# Side-chain replacements in a minibinder for an actinomycete protein domain

The target is the alpha fucosidase A-like C-terminal domain-containing protein from Actinomycetes.

Target sequence: MGGPAAALEMILYSRPGVIELLPALPRAWAAKGSVRGIGARGGFEVDLSWRDGKAYAATVRSVGGTATELRAGDFRKRLTLKAGQTVTVRIP

Starting binder: DLEVEIQIFGRYEMRLIFSEKNSPKVYIVDIDFRNKKVKFSGEIPKKYRKEMVRFLRDHFGLEVN

Co-folded model of the target and the binder:
Amino acid sequence: MGGPAAALEMILYSRPGVIELLPALPRAWAAKGSVRGIGARGGFEVDLSWRDGKAYAATVRSVGGTATELRAGDFRKRLTLKAGQTVTVRIP
Amino acid sequence: DLEVEIQIFGRYEMRLIFSEKNSPKVYIVDIDFRNKKVKFSGEIPKKYRKEMVRFLRDHFGLEVN
């Protein structure tokens, strides 16, 4: 693995209509971490934070996208955003 | 040994924050993937520097002298 792209894929996966947090987080990274300003397919930009292997907060900002489903483990939440809107989600 | 916190900023910048359990002392590694630059903060004990270099190689494919 070289460069940050492969690392980012372990932290965030996306396709139109879906944003998945921490799809493949290595155990060595699990204690604590964050990502800020990561593009997601479908027209979104994402910040996220994790602790003990679990995402606990995410911010999704529309950069043109209007709908997606946010996923973290078994957590699912459909988001509908106006262009330019930011939504902050607390993940239980 | 050391715990690590990972902070990623956009596509090309990462900060690794290594800490000892039960100690306020931290060691910071800043990574610029665009320019392939790695910067270690301050003086780092030789034992821990070896561990950090191994972490960089194993997880990010970075070779540091």

Every structure and binding effect described here comes from computer prediction, not from measurement.

## Round 1: p.Glu5Leu, p.Ile8Met, p.Phe60Tyr

Problem: What happens when the binder takes Leu5 and Met8 in its first strand and Tyr60 in its helix?

Solution: The modelled interface deteriorates sharply, and the starting binder remains the working design. Leu5 cannot keep Glu5's salt bridge to target Lys32. Met8 still touches target Leu8 but loses Val35 and the backbone hydrogen bonds to Ser34 and Arg36. The binder shifts, with Tyr60 leaving target Trp29 and hydrogen-bonding to the Ala6 backbone. The new contacts apparently cannot make up for disrupted strand pairing.

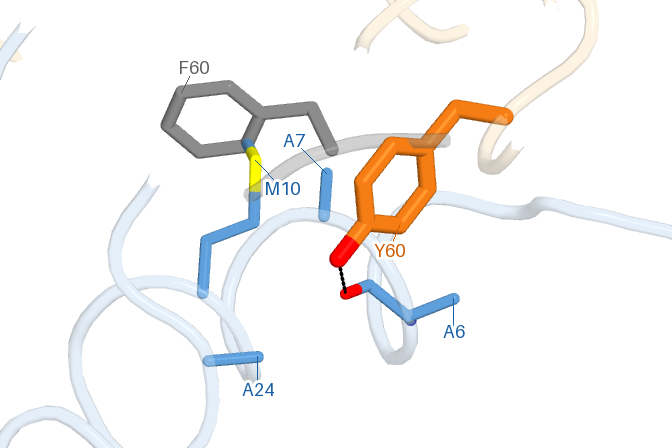
Close-up of p.Phe60Tyr near target Ala6, Ala7 and Met10, with the old side chain gray, the new one orange and target residues blue. These views use one predicted model apiece and draw its polar contacts as dashes; the text counts only contacts that most of the models share.

## Round 2: p.Ile8Val, p.Phe33Asn, p.Phe60Leu

Problem: How does the binder fare with smaller side chains at strand position 8, loop position 33 and helix position 60?

Solution: Predicted affinity is lower, so the working design stands. Val8 preserves Ile8's contacts. Asn33 keeps target Pro4 but loses Gly3, while Leu60 keeps Trp29, loses Ala7 and gains a backbone hydrogen bond to Gly3. Removing the aromatic rings may leave this nonpolar surface less well covered.

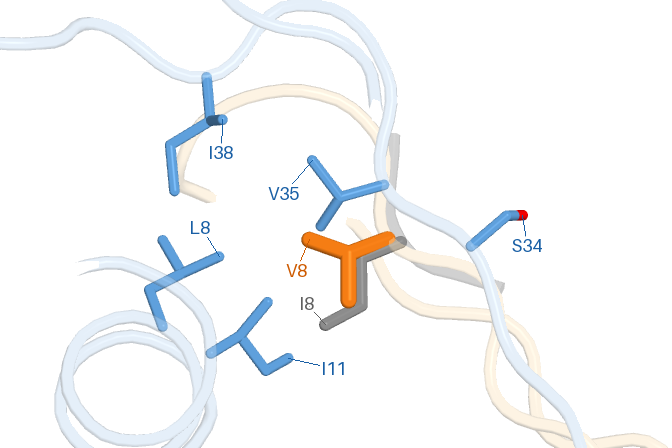
The p.Ile8Val replacement beside target Leu8, Ile11 and Val35.

## Round 3: p.Gly10Ser, p.Phe33Tyr, p.Phe60Leu

Problem: What if the binder's loops gain hydroxyl groups at 10 and 33, alongside Leu60?

Solution: The calculation disfavors the set, which is dropped. Ser10 loses Gly10's backbone hydrogen bond to target Arg36, perhaps because the loop needs glycine's flexibility. Tyr33 packs as Phe33 does, but Leu60 again gives up target Ala7. Either loss could matter.

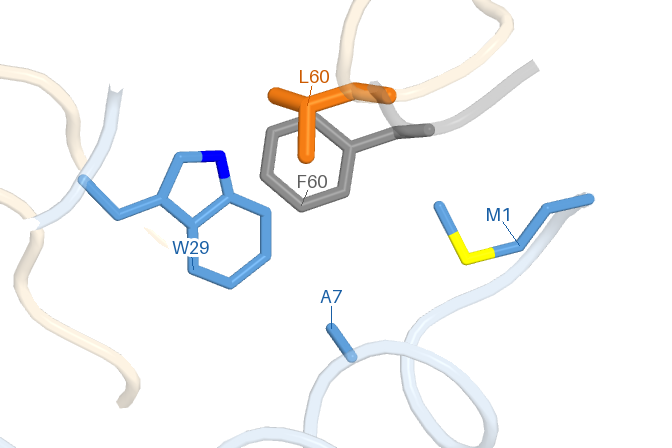
The p.Phe60Leu replacement with target Met1, Ala7 and Trp29.

## Round 4: p.Glu5Asn, p.Arg11Trp, p.Gly61Lys

Problem: What follows from a neutral amide at binder position 5, with tryptophan and lysine at loop positions 11 and 61?

Solution: These replacements are expected to hurt badly and are not kept. The binder has no reliable placement, so its new contacts are unknown. Arg11 and Gly61 offer little direct contact to begin with, making the loss of Glu5's charge opposite target Lys32 a plausible cause.

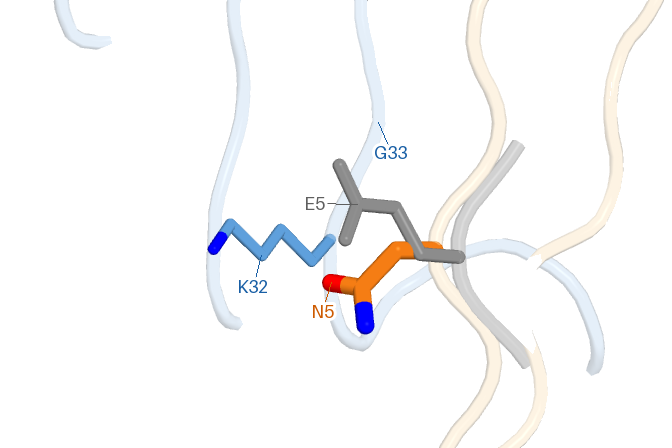
The p.Glu5Asn replacement near target Lys32 and Gly33.

## Round 5: p.Glu5Tyr, p.Ile8Arg, p.Phe55Tyr

Problem: How do tyrosines at binder strand position 5 and helix position 55 combine with Arg8?

Solution: The combination is computed to be highly unfavorable and is discarded. No dependable binding arrangement emerges. Tyr5 removes the salt bridge's acid, and Arg8 brings charge where isoleucine packs against nonpolar target Leu8 and Val35. Both seem likelier causes than the change to Phe55, which only grazes the target.

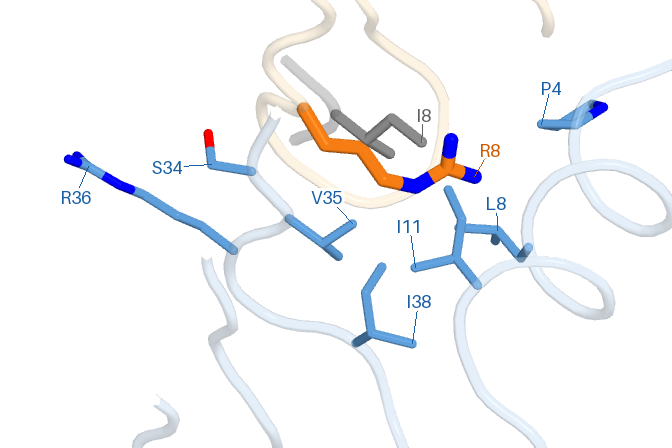
The p.Ile8Arg replacement among target Leu8, Val35 and Arg36.

## Round 6: p.Glu3Ile

Problem: What does exchanging an acid for a branched hydrocarbon do early in the binder's first strand?

Solution: The modelled interface improves, and Ile3 joins the working design. Glu3 has no persistent target contact, and Ile3 merely brushes target Ala31, so contacts explain little. Isoleucine's preference for strands might steady the binding edge.

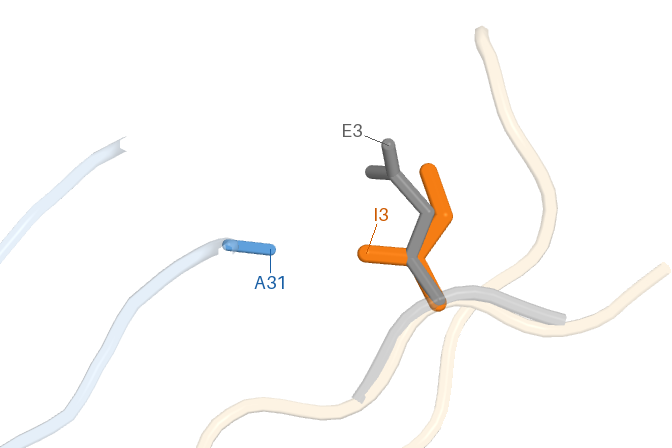
The p.Glu3Ile replacement beside target Ala31.

## Round 7: p.Ile6Leu

Problem: Does moving a side-chain branch matter at binder strand position 6?

Solution: Predicted affinity is about the same, so Ile6 stays. Leu6 retains the packing on target Trp29 and the backbone bonds to Lys32 and Ser34, and also reaches Trp50. Binder Phe55 gains target Ala28, but His59 loses its hydrogen bond to Trp29 and Phe60 loses Ala7. The gains and losses seem to cancel.

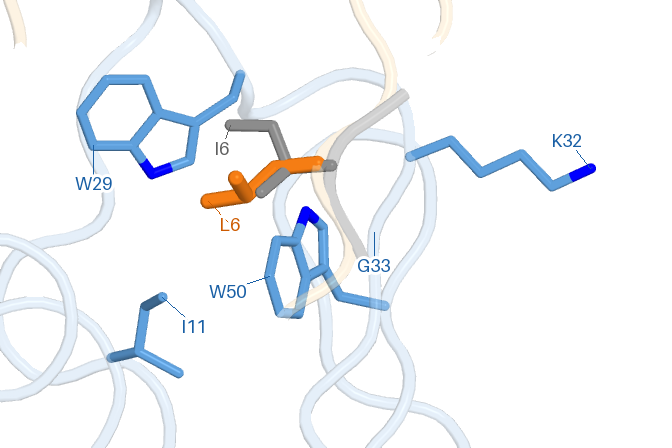
The p.Ile6Leu replacement with target Ile11, Trp29 and Trp50.

## Round 8: p.Glu5Lys, p.Ile8Val, p.Phe60Tyr

Problem: What comes of reversing the charge at binder position 5, together with Val8 and Tyr60?

Solution: The calculation strongly disfavors this variant, leaving the working design unchanged. The model cannot place it with confidence. Lys5 would set a positive charge where Glu5 pairs with target Lys32, suggesting repulsion, though the other replacements may contribute.

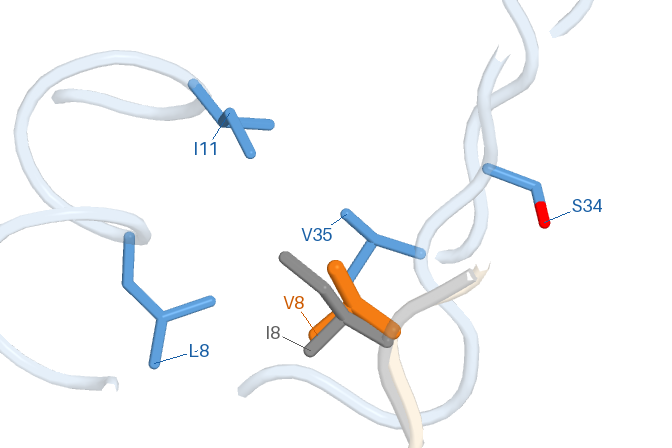
The p.Ile8Val replacement near target Leu8, Ser34 and Val35.

## Round 9: p.Glu5Trp

Problem: What does a large aromatic ring do by itself at binder position 5?

Solution: Predicted affinity falls steeply, and Glu5 is retained. The salt bridge and packing with target Lys32 vanish, the binder moves, and Trp5 only skims Ser34. This isolated replacement shows that position 5 matters. Since smaller substitutes also appear in strongly disfavored variants, lost charge is a likelier common cause than bulk.

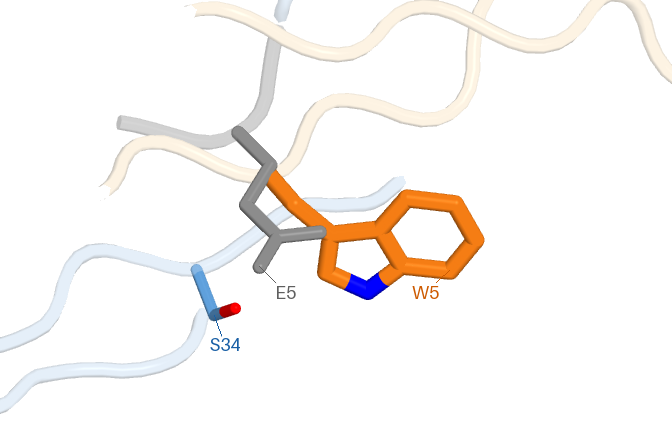
The p.Glu5Trp replacement beside target Ser34.

## Round 10: p.Val4Pro, p.Ile6Leu, p.Arg11Tyr

Problem: How do Pro4 and Leu6 in the binder's first strand work with Tyr11 in the following loop?

Solution: Together they are expected to help, and all enter the working design. Where Arg11 barely reaches the target, Tyr11 packs on target Leu8 and Ile38 and hydrogen-bonds to the Gly39 backbone, a natural role for a ring with a polar tip. Leu6 again reaches Trp50, while binder Pro4, like valine, makes only glancing contact. Binder His59 gains target Ala28 but loses its hydrogen bond to Trp29. Leu6 alone makes little difference, so Tyr11 is a plausible but unproven source of the gain.

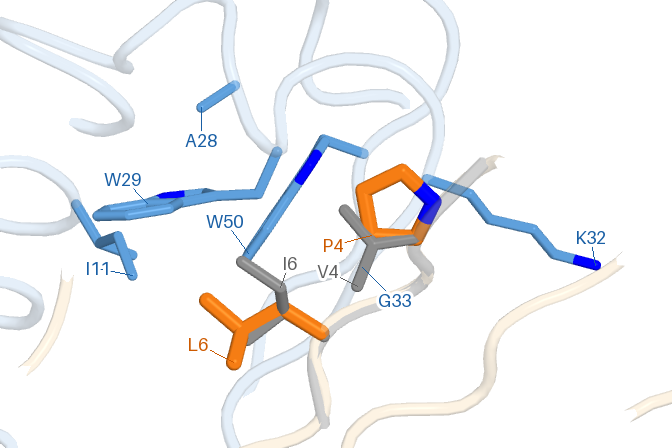
The p.Ile6Leu and p.Val4Pro replacements near target Ala28, Trp29 and Trp50.

## Round 11: p.Ile8Val, p.Arg34His, p.Phe60Tyr

Problem: What is the effect of pairing Val8 and Tyr60 with histidine at binder loop position 34?

Solution: The modelled interface deteriorates severely, and none is adopted. No trustworthy placement is found. Binder Arg34 has no stable target contact to lose, and Val8 keeps its contacts in round 2. Suspicion falls on Tyr60's added hydroxyl where Phe60 meets target Trp29, although Tyr60 has only appeared alongside changes at position 8.

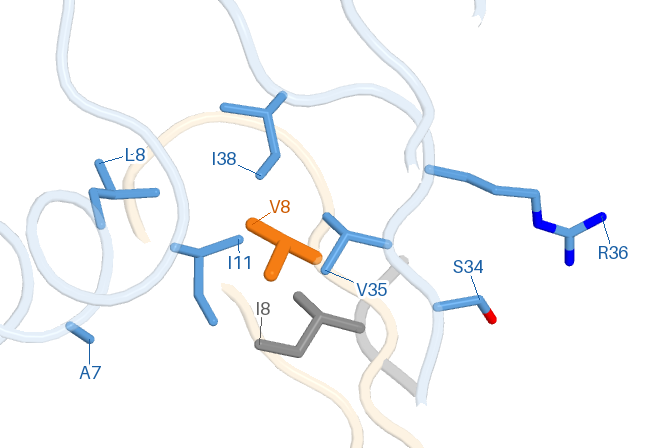
The p.Ile8Val replacement with target Ala7, Leu8 and Val35.

## Round 12: p.Ile8Leu, p.Tyr11His, p.Tyr12Arg

Problem: What happens with Leu8 when the binder's tyrosines at 11 and 12 become histidine and arginine?

Solution: The result is computed to be unfavorable, so the working design holds. Binder Leu8 keeps the strand pairing but loses target Pro4. The shorter His11 still touches target Leu8 but misses Ile38 and Gly39. Arg12 loses Tyr12's faint contact, and binder Phe9 leaves target Arg36. Thinner packing around this loop probably explains the decline.

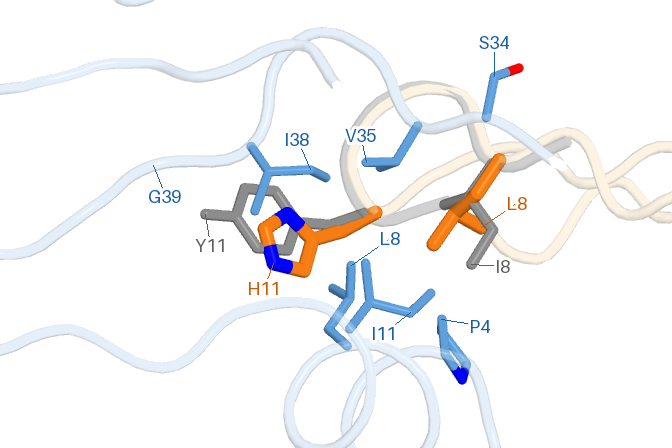
The p.Ile8Leu and p.Tyr11His replacements near target Leu8, Ile38 and Gly39.

## Round 13: p.Leu6Trp, p.Gln7Phe, p.His59Asn

Problem: How do aromatic rings at binder strand positions 6 and 7 fare with asparagine at helix position 59?

Solution: Predicted affinity is much lower, and the set is abandoned. The binder's position becomes uncertain. Trp6 may crowd the space leucine fills against target Trp29 and Trp50, while Asn59 removes a ring that packs on Ala28 and Trp29. Gln7 hardly touches the target, leaving Phe7's role unclear.

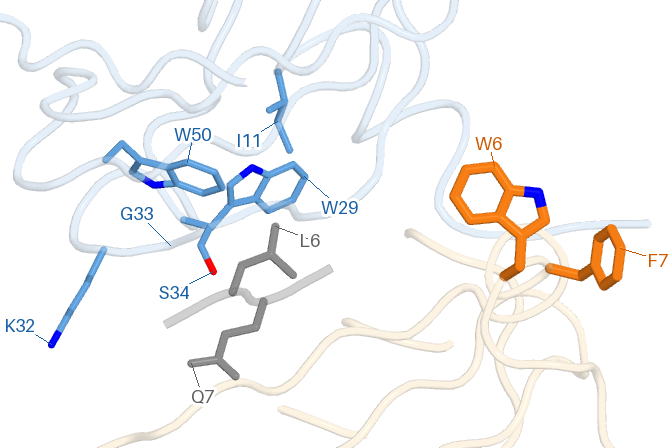
The p.Leu6Trp and p.Gln7Phe replacements by target Trp29, Ser34 and Trp50.

## Round 14: p.Tyr11Asn, p.Tyr12Met, p.Phe55Asn

Problem: What if the binder gives up its aromatic rings at 11, 12 and 55?

Solution: This is expected to hurt greatly, so the rings stay. The binder shifts, and neither Asn11 nor Met12 holds a target contact. Asn55 only brushes target Ala28, on which Phe55 packs. Small polar amides seem poor substitutes on these nonpolar patches.

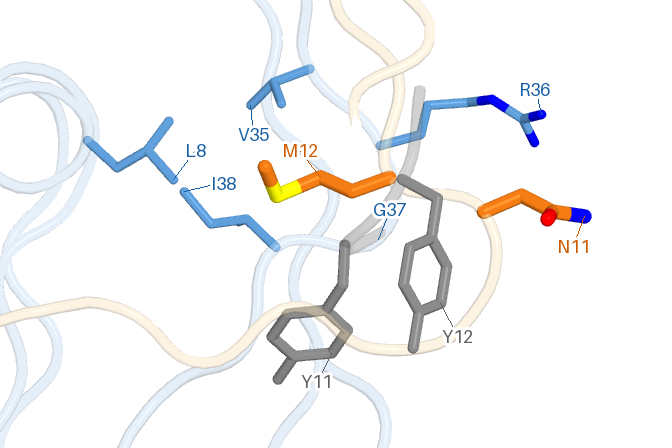
The p.Tyr11Asn and p.Tyr12Met replacements near target Leu8, Arg36 and Ile38.

## Round 15: p.Phe9Val, p.Tyr11Ile, p.Phe60Lys

Problem: How does the binder respond to branched side chains at 9 and 11 and a positive charge at 60?

Solution: The calculation heavily disfavors the trio, which is set aside. With no credible placement, the reasons are tentative. Val9 removes the ring lying on target Arg36, Ile11 lacks a hydroxyl to offer Gly39, and Lys60 substitutes a charged chain for the ring against Trp29.

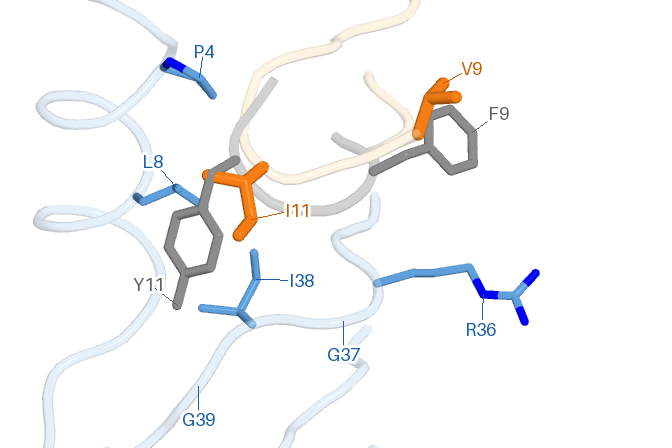
The p.Tyr11Ile and p.Phe9Val replacements with target Arg36, Ile38 and Gly39.

## Round 16: p.Lys37Arg, p.Tyr48Asn, p.Leu56Ile

Problem: What do Arg37 in the binder's fourth strand and Asn48 and Ile56 in its helix bring?

Solution: Predicted affinity is higher, and all three join the working design. None of these positions contacts the target steadily, before or after. Binder His59 regains its hydrogen bond to target Trp29, while some packing on target Pro4 and Ala28 disappears. The helix may settle differently, but the contacts do not clearly explain the gain.

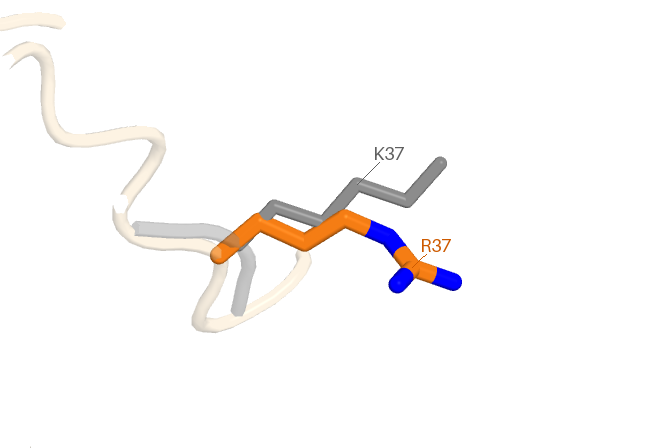
The p.Lys37Arg replacement, with no target residue close enough to be drawn.

## Round 17: p.Pro4Glu, p.Tyr11Asn, p.Phe60Ser

Problem: What results from polar side chains at binder positions 4, 11 and 60?

Solution: The modelled interface deteriorates drastically, and the working design is kept. The model finds no convincing complex. Binder Pro4 is only lightly engaged, so the likelier losses are Tyr11's ring on target Leu8 and Ile38 and Phe60's on Trp29.

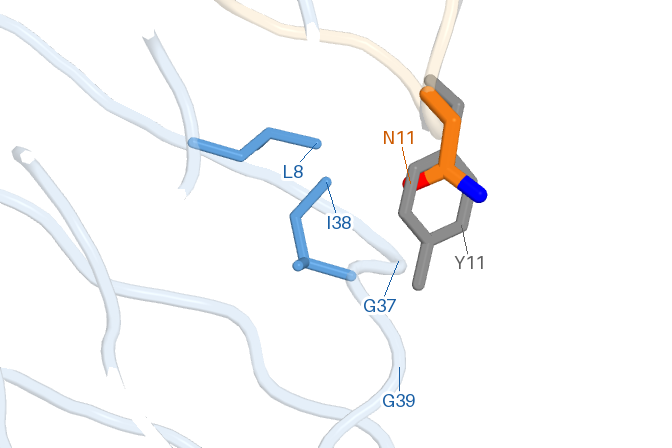
The p.Tyr11Asn replacement near target Leu8, Ile38 and Gly39.

## What this target wants from a binder

The best design comes from round 16 and carries p.Glu3Ile, p.Val4Pro, p.Ile6Leu, p.Arg11Tyr, p.Lys37Arg, p.Tyr48Asn and p.Leu56Ile. Its interface is modelled with confidence, and its predicted affinity is far higher than the starting binder's.

Final binder: DLIPELQIFGYYEMRLIFSEKNSPKVYIVDIDFRNKRVKFSGEIPKKNRKEMVRFIRDHFGLEVN

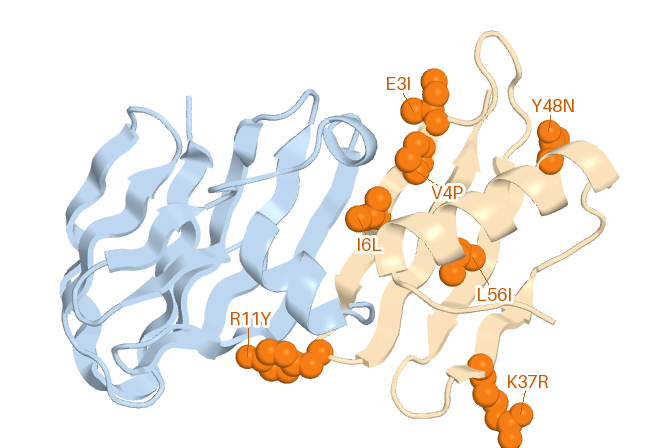
The final complex, with the target pale blue, the binder pale orange and side chains that differ from the start as orange spheres.

The predictions favor a binder whose positions 6, 8 and 10 pair through the backbone with target Lys32, Ser34 and Arg36. Along that edge they favor glutamate at 5 opposite Lys32, leucine or isoleucine at 6 against Trp29, isoleucine at 8 against Leu8 and Val35, and glycine at 10. Isoleucine is also preferred to glutamate at 3.

Rings complete the favored interface: binder Phe9 on target Arg36, Tyr11 across Leu8 and Ile38 with a hydrogen bond to Gly39, Phe33 on Gly3 and Pro4, and Phe55, His59 and Phe60 around Trp29.

The calculations disfavor variants that remove the acid at 5, put great bulk at 6 or charge at 8, trade Tyr11 for a smaller residue, or replace Phe60, even with tyrosine. Of these warnings, only the one at position 5 is backed by an isolated replacement; the rest are inferred from combinations.